# Shaping a nanobody against a colicin E3/pyocin S6 family cytotoxin

A glutamine sits on a loop of this target, ringed by side chains from the starting nanobody. The target is a colicin E3/pyocin S6 family cytotoxin from Paraburkholderia, possibly just one domain of it. Every structure and binding outcome described here comes from computation, not measurement.

Target sequence: MATLNAGGNGGDGRQTNPSKADSPVWQGLNNAGKGIKTDGQLFYEWDYTHSDIEVYNKRGEHLGSMDPVTGQIYKPAVRGRTLNR

Starting nanobody: QVQLVESGGGLVQAGGSLRLSCAASGSEVSSYMPGWYRQAPGKQRELVAAILPAGSIIYADSVKGRFTISRDNAKNTVYLQMNSLKPGDTAVYYCNLNKLSYRSTQNYWGQGTQVTVSS

Predicted starting complex, target first:
């Protein structure tokens, strides 16, 4: 079985850079204003640099990066990264 | 070691229903973000449904209203109830457990179960 790898762009050489409109994960989240999405508990921000989704808690603390095709957390939290809301 | 075994796939007529099961061993399903994914021939694997860390559920647009993901922590099992099946739902379906962690990630896949929807 092929493994989905964390690389922000497909990991094992596969192209996985969808636009926001083509991300099933992003399209499945609710709007939270100012380009931010939510699932009711966590907040999600599109990362144009890596074409992935940054995940934050309600306190604005970064929890990790999410693959926009699979919804899986594939990079750990970055210390000190915060969401301004 | 975490192991995932999918079952419940098969051949079904369009309009029919199937219930997929994903039995986990080696760890508690409740500690993970569970999800179902599918891959049709010649296509990339796509998200079908996932339970997010806070318990909220996301579905692919193509299955909303027809599919339901759930879990039974006492049986350590994740389910996908598939109703109103269409030929376009034909794919191998994979169970996944993914853990949100500050310093690490864990990601486990099952072997897959074939679902074939005939017209």
């Amino acid at each position: 079985m092929a493994t989905l790898n964390a690389g922000g762009n497909g990991g094992d050489g596969r192209q996985t850079n969808p636009s926001k409109a083509d991300s099933p994960v992003w399209q499945g989240l609710n709007n939270a204003g100012k380009g931010i999405k939510t699932d009711g508990q966590l907040f999600y921000e599109w990362d144009y640099t890596h074409s992935d989704i940054e995940v934050y808690n309600k306190r604005g603390e970064h929890l990790g990066s999410m693959d926009p095709v699979t919804g899986q957390i594939y990079k750990p939290a970055v210390r000190g990264r915060t969401l301004n809301r | 070691q975490v192991q995932l075994v999918e079952s419940g796939g098969g051949l079904v007529q369009a309009g029919g229903s199937l219930r997929l099961s994903c039995a986990a061993s080696g760890s508690e399903v409740s500690s993970y973000m569970p999800g179902w994914y599918r891959q049709a021939p010649g296509k990339q694997r796509e998200l079908v449904a996932a339970i997010l860390p806070a318990g909220s559920i996301i579905y692919a647009d193509s299955v909303k209203g027809r599919f339901t993901i759930s879990r039974d922590n006492a049986k350590n099992t994740v389910y996908l109830q598939m109703n109103s099946l269409k030929p376009g739902d034909t794919a191998v379906y994979y169970c996944n457990l993914n853990k949100l962690s500050y310093r690490s990630t864990q990601n486990y896949w099952g072997q897959g179960t074939q679902v074939t929807v005939s017209s």

Residues are numbered sequentially along each chain, without an antibody numbering scheme. The glutamine is target Q72. It hydrogen-bonds with N96 and N107 in the binder's CDR3 and touches binder Y37, N98 and W109. Nearby, binder L100 rests on target L63 and I73, while CDR2 lies along target V25, D39, Q41 and L42. Each variant is made from the running best and compared with it.

## 1. R103W

With R103W in CDR3, the modelled interface is essentially unchanged. The arginine only grazes target P76, and the tryptophan finds no stable contact. A large aromatic ring apparently has little to offer this far out on the rim, and the starting design remains the running best.

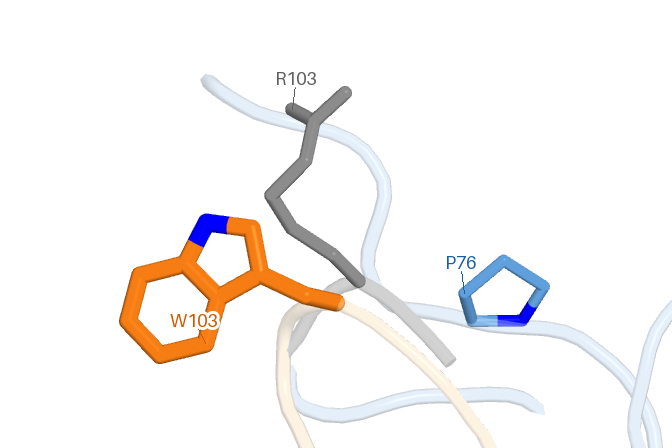
R103W beside target P76, with the old side chain in gray, the new one in orange and the target in blue. These views use one predicted model apiece and draw its polar contacts as dashes; only those that persist from model to model count as bonds in the text.

## 2. T105Q

T105Q, also in CDR3, is computed to be neutral. Glutamine lies against target I73 and Y74 just as threonine does, so its longer, polar side chain finds no new partner. Elsewhere, binder N107 loses its hydrogen bond to target Q72, and binder W109 leaves target L4. The edit is not kept.

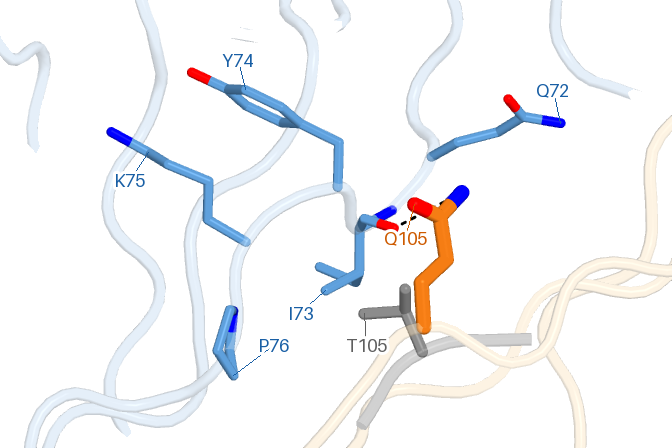
T105Q with target Q72, I73, Y74, K75 and P76.

## 3. S56T

The modelled interface improves with S56T in CDR2. Serine rests on target D39 and hydrogen-bonds to its backbone, whereas threonine only brushes G28 and D39. The bond from binder N107 to target Q72 also disappears. These contacts do not explain the gain, though a branched side chain might help steady the loop. S56T joins the running best.

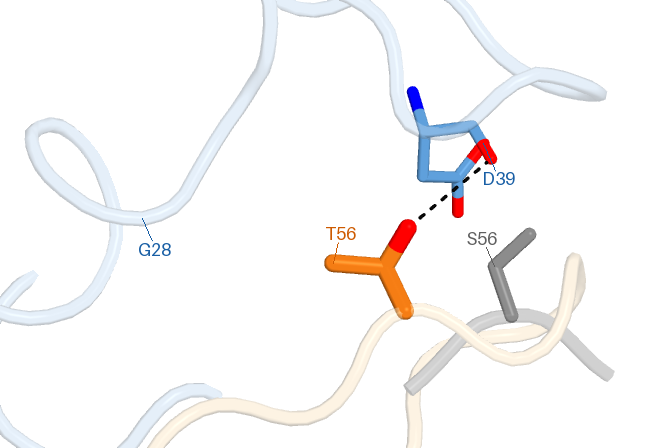
S56T with target G28 and D39.

## 4. L100I

L100I makes little difference to the modelled interface. Both side chains reach from CDR3 to target L63 and I73. They are hydrophobic isomers, and this patch seems to accept either branching pattern. Leucine stays.

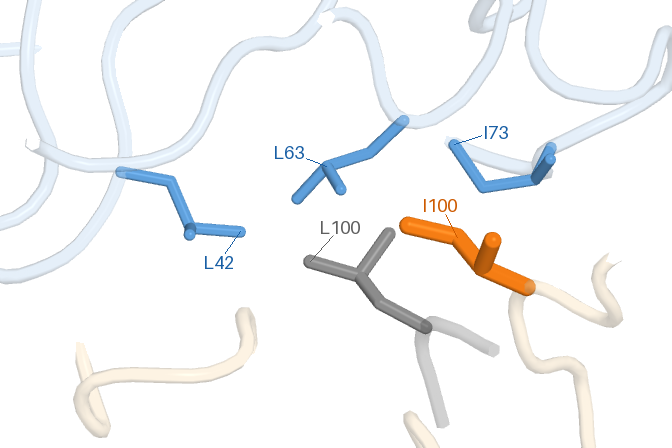
L100I with target L42, L63 and I73.

## 5. L100V

Shortening the same side chain with L100V is computed to be unfavorable. Valine still meets target L63 and I73, and binder L47 even picks up a contact with target P24. However, valine is a carbon smaller than leucine or isoleucine and probably covers the hydrophobic patch less fully. The running best keeps L100.

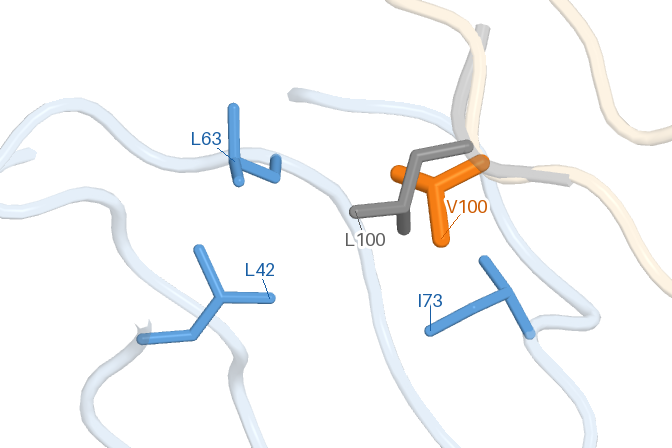
L100V with target L42, L63 and I73.

## 6. N96L

Under N96L, the modelled interface deteriorates. This CDR3 asparagine hydrogen-bonds to target Q72, while leucine can only lean against it, and binder W109 loses touch with Q72 as well. The two side chains are similar in size, so the likely cost is leaving the glutamine's amide beside a group that cannot bond with it. N96 is retained.

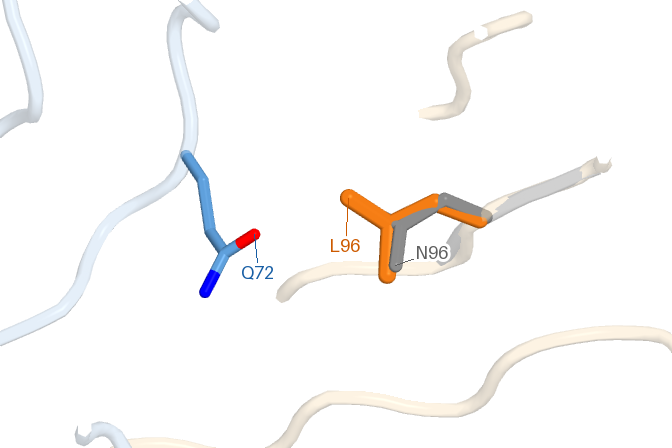
N96L at target Q72, with the old binder laid onto the new pose.

## 7. N98Q

N98Q, in CDR3, is computed to be strongly favorable. Asparagine touches target Q72 and I73 and hydrogen-bonds to the I73 backbone. Glutamine keeps that bond and the Q72 contact, and also bonds to the backbone of target G71. Around it, binder Y37 and N107 gain hydrogen bonds to Q72, although binder T105 loses contact with target Y74.

The extra methylene plausibly lets the amide engage the backbone on both sides of Q72, settling the loop among its other partners. N98Q is carried forward alongside S56T.

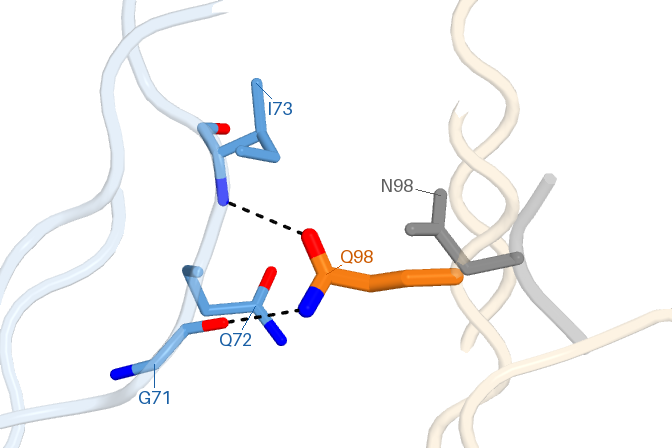
N98Q with target G71, Q72 and I73.

## 8. N96R

With N96R, the modelled interface deteriorates sharply. Where asparagine bonds to target Q72, arginine leaves the binder without a reliably predicted pose, so its contacts cannot be read. It may be too long and too charged for this crowded spot. Together with the leucine result, this suggests a need for something both compact and polar, and N96 stays.

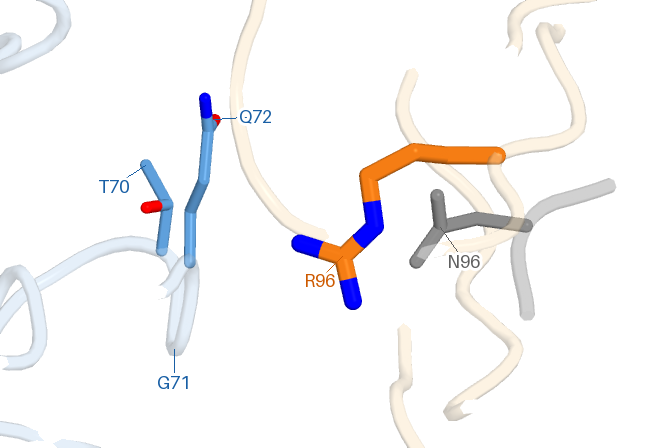
N96R with target T70, G71 and Q72.

## 9. T105I

The modelled interface holds about level with T105I. Threonine touches target I73, and isoleucine extends that contact to P76. Neither this hydrophobic side chain nor the earlier polar glutamine shifts the prediction much, which suggests a tolerant position. The running best keeps threonine.

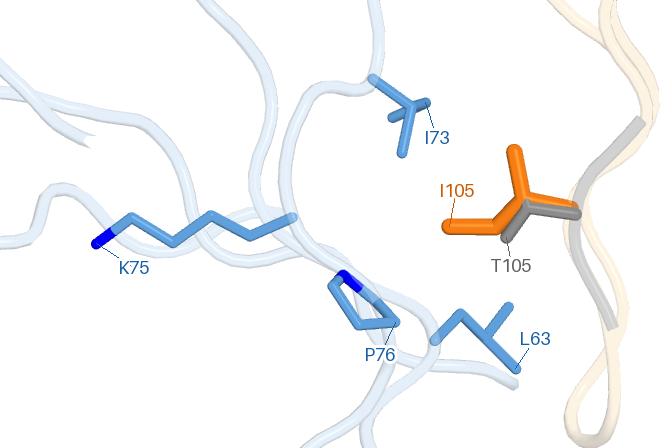
T105I with target L63, I73, K75 and P76.

## 10. Y102P

Y102P improves the modelled interface. The CDR3 tyrosine lies against target E61, while proline touches both E61 and L63, joining binder L100 on that hydrophobic strand residue. Proline also restricts the backbone, so it may help hold CDR3 in a shape that fits. The edit enters the running best.

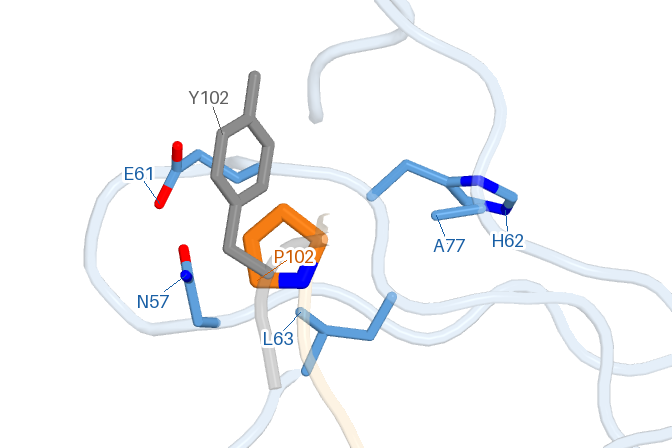
Y102P with target N57, E61, H62, L63 and A77.

## 11. A54G

Back in CDR2, A54G is computed to be favorable. Alanine sits against target D39 and G40, whereas glycine hydrogen-bonds to D39 through its own backbone. Binder T56 now settles onto D39 and bonds to its backbone, while binder P53 gives up a contact with target Q41.

Removing the methyl group probably lets the loops approach more closely, or allows a turn that only glycine makes comfortably. A54G is carried forward with S56T, N98Q and Y102P.

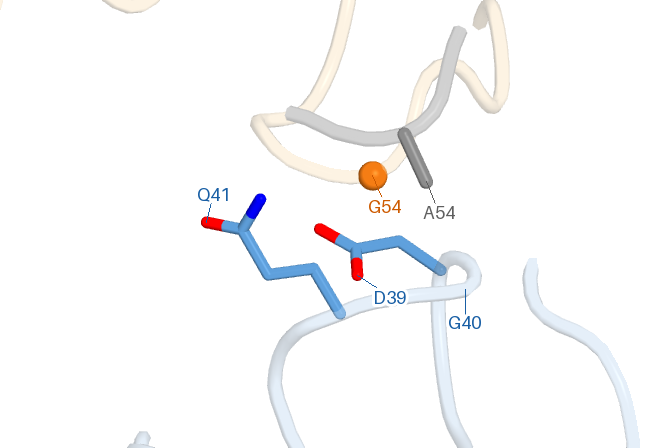
A54G with target D39, G40 and Q41.

## 12. G55S

Next door, G55S is computed to have no appreciable effect. Glycine and serine each make only glancing contact with target D39. There seems to be room for a small side chain here, but the hydroxyl finds no partner on the target. G55 stays.

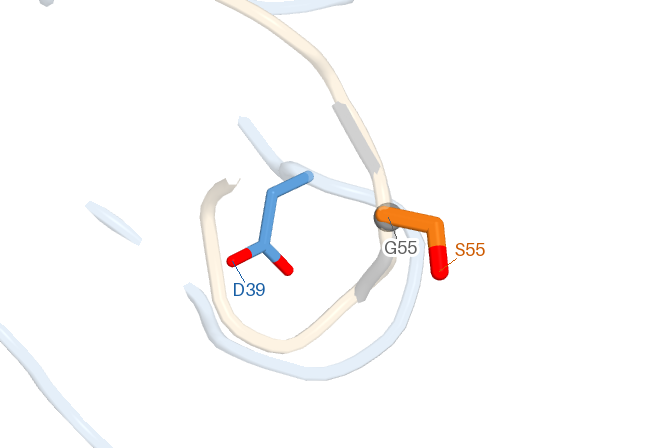
G55S beside target D39.

## 13. I58D

I58D is computed to be highly unfavorable. In CDR2, isoleucine rests on V25 in a target helix, and with aspartate no trustworthy pose emerges. A carboxylate is costly to pull out of water, and a valine offers it nothing in return, which is the likely problem. The edit is dropped.

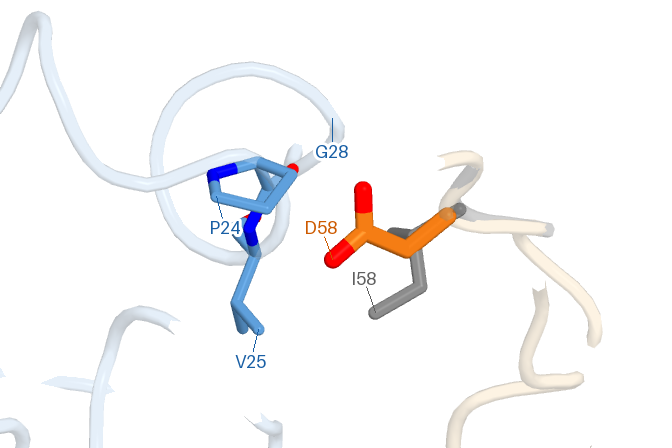
I58D with target P24, V25 and G28, with the variant laid onto the earlier design's pose.

## 14. P53R

The modelled interface comes out much the same with P53R. This CDR2 proline touches target L42. Arginine keeps that contact, lies along target Q41 and hydrogen-bonds to it, and bonds to target D39 through its own backbone.

Meanwhile, binder M33 leaves target M66, and binder L52 leaves target L29. The polar gains may be offset by these hydrophobic losses and by giving up proline's rigidity. P53 remains in the running best.

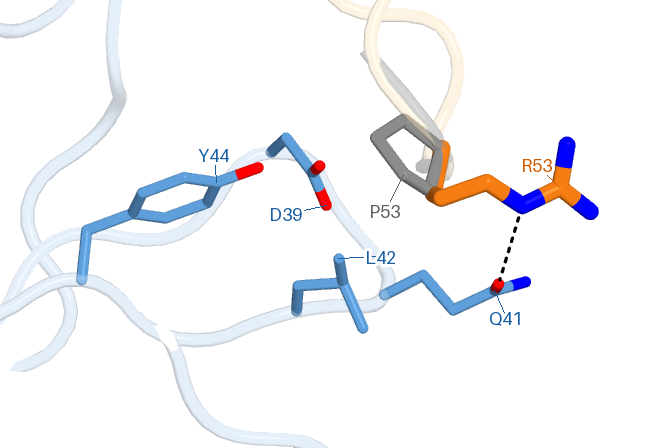
P53R with target D39, Q41, L42 and Y44.

## 15. G54T

G54T makes the modelled interface deteriorate severely. Glycine's backbone bond to target D39 is lost. Threonine instead bonds to the backbone of target G28 and presses on L29 and D39, and the whole pose shifts. Binder M33 moves from target M66 to G71, binder L52 moves from target L29 to V25 and G28, and binder Y37 stops resting on target T70.

With glycine also ahead of alanine, the inference is that this turn fits best without a side chain, and that a branched one pushes the binder out of register. G54 is kept.

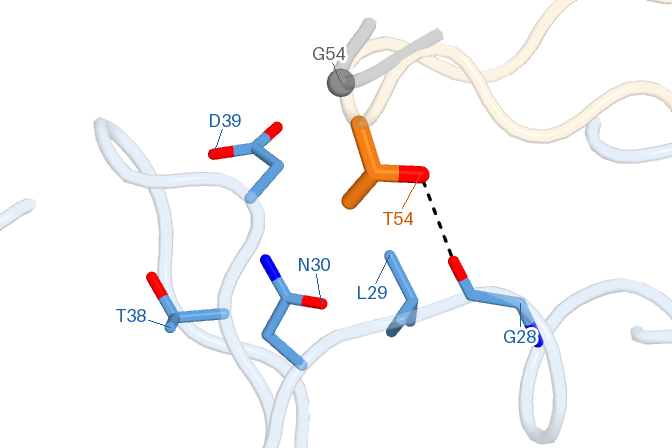
G54T with target G28, L29, N30, T38 and D39, with the old binder laid onto the new pose.

## 16. I58V

I58V leaves the modelled interface roughly where it is. Valine preserves isoleucine's contact with target V25 and also touches P24. Set against the aspartate result, this suggests that hydrophobic character matters more here than exact size. The running best retains I58.

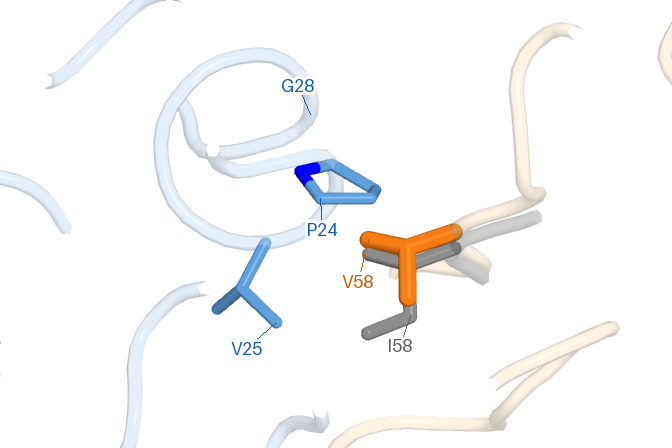
I58V with target P24, V25 and G28.

## The final design

The overall best design combines A54G, S56T, N98Q and Y102P. Its modelled interface is far better than the starting one and is predicted with confidence.

Final nanobody: QVQLVESGGGLVQAGGSLRLSCAASGSEVSSYMPGWYRQAPGKQRELVAAILPGGTIIYADSVKGRFTISRDNAKNTVYLQMNSLKPGDTAVYYCNLQKLSPRSTQNYWGQGTQVTVSS

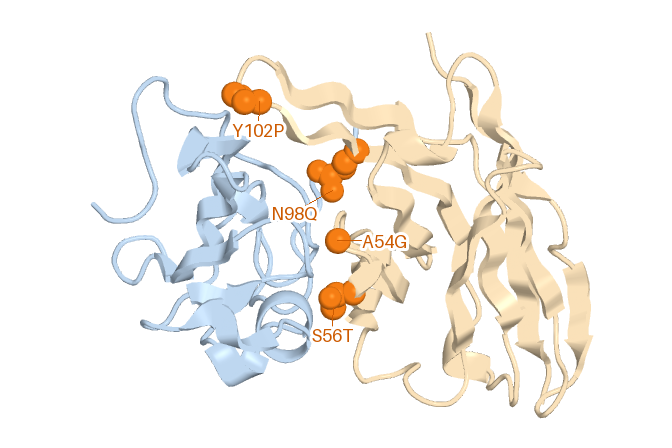
The final complex, with the target in pale blue, the binder in pale orange and the side chains that differ from the start as orange spheres.

## What this target wants from a binder

The predictions favor neutral polar partners around target Q72. Binder N96, N107 and Y37 hydrogen-bond to it, and glutamine at binder position 98 reaches the flanking backbone of G71 and I73. Position 96 does best with its compact amide, and leucine and especially arginine are to be avoided there.

On either side, the models favor hydrophobic cover. The target's L63 and I73 suit leucine or isoleucine at binder position 100, with valine apparently too small, and proline at 102 adds contact with L63. Target V25 suits isoleucine or valine at binder position 58, where aspartate is strongly disfavored. Binder M33 on target M66, L52 on target L29, and R45 and W109 on target L4 also contribute contacts, though no variant tests them directly.

At target D39, the predictions favor a close approach by the CDR2 backbone, with glycine at binder position 54 and threonine at 56. A side chain at 54, particularly threonine, is best avoided. Binder positions 53, 55, 103 and 105 accept the substitutions tried, with no clear predicted gain from any of them.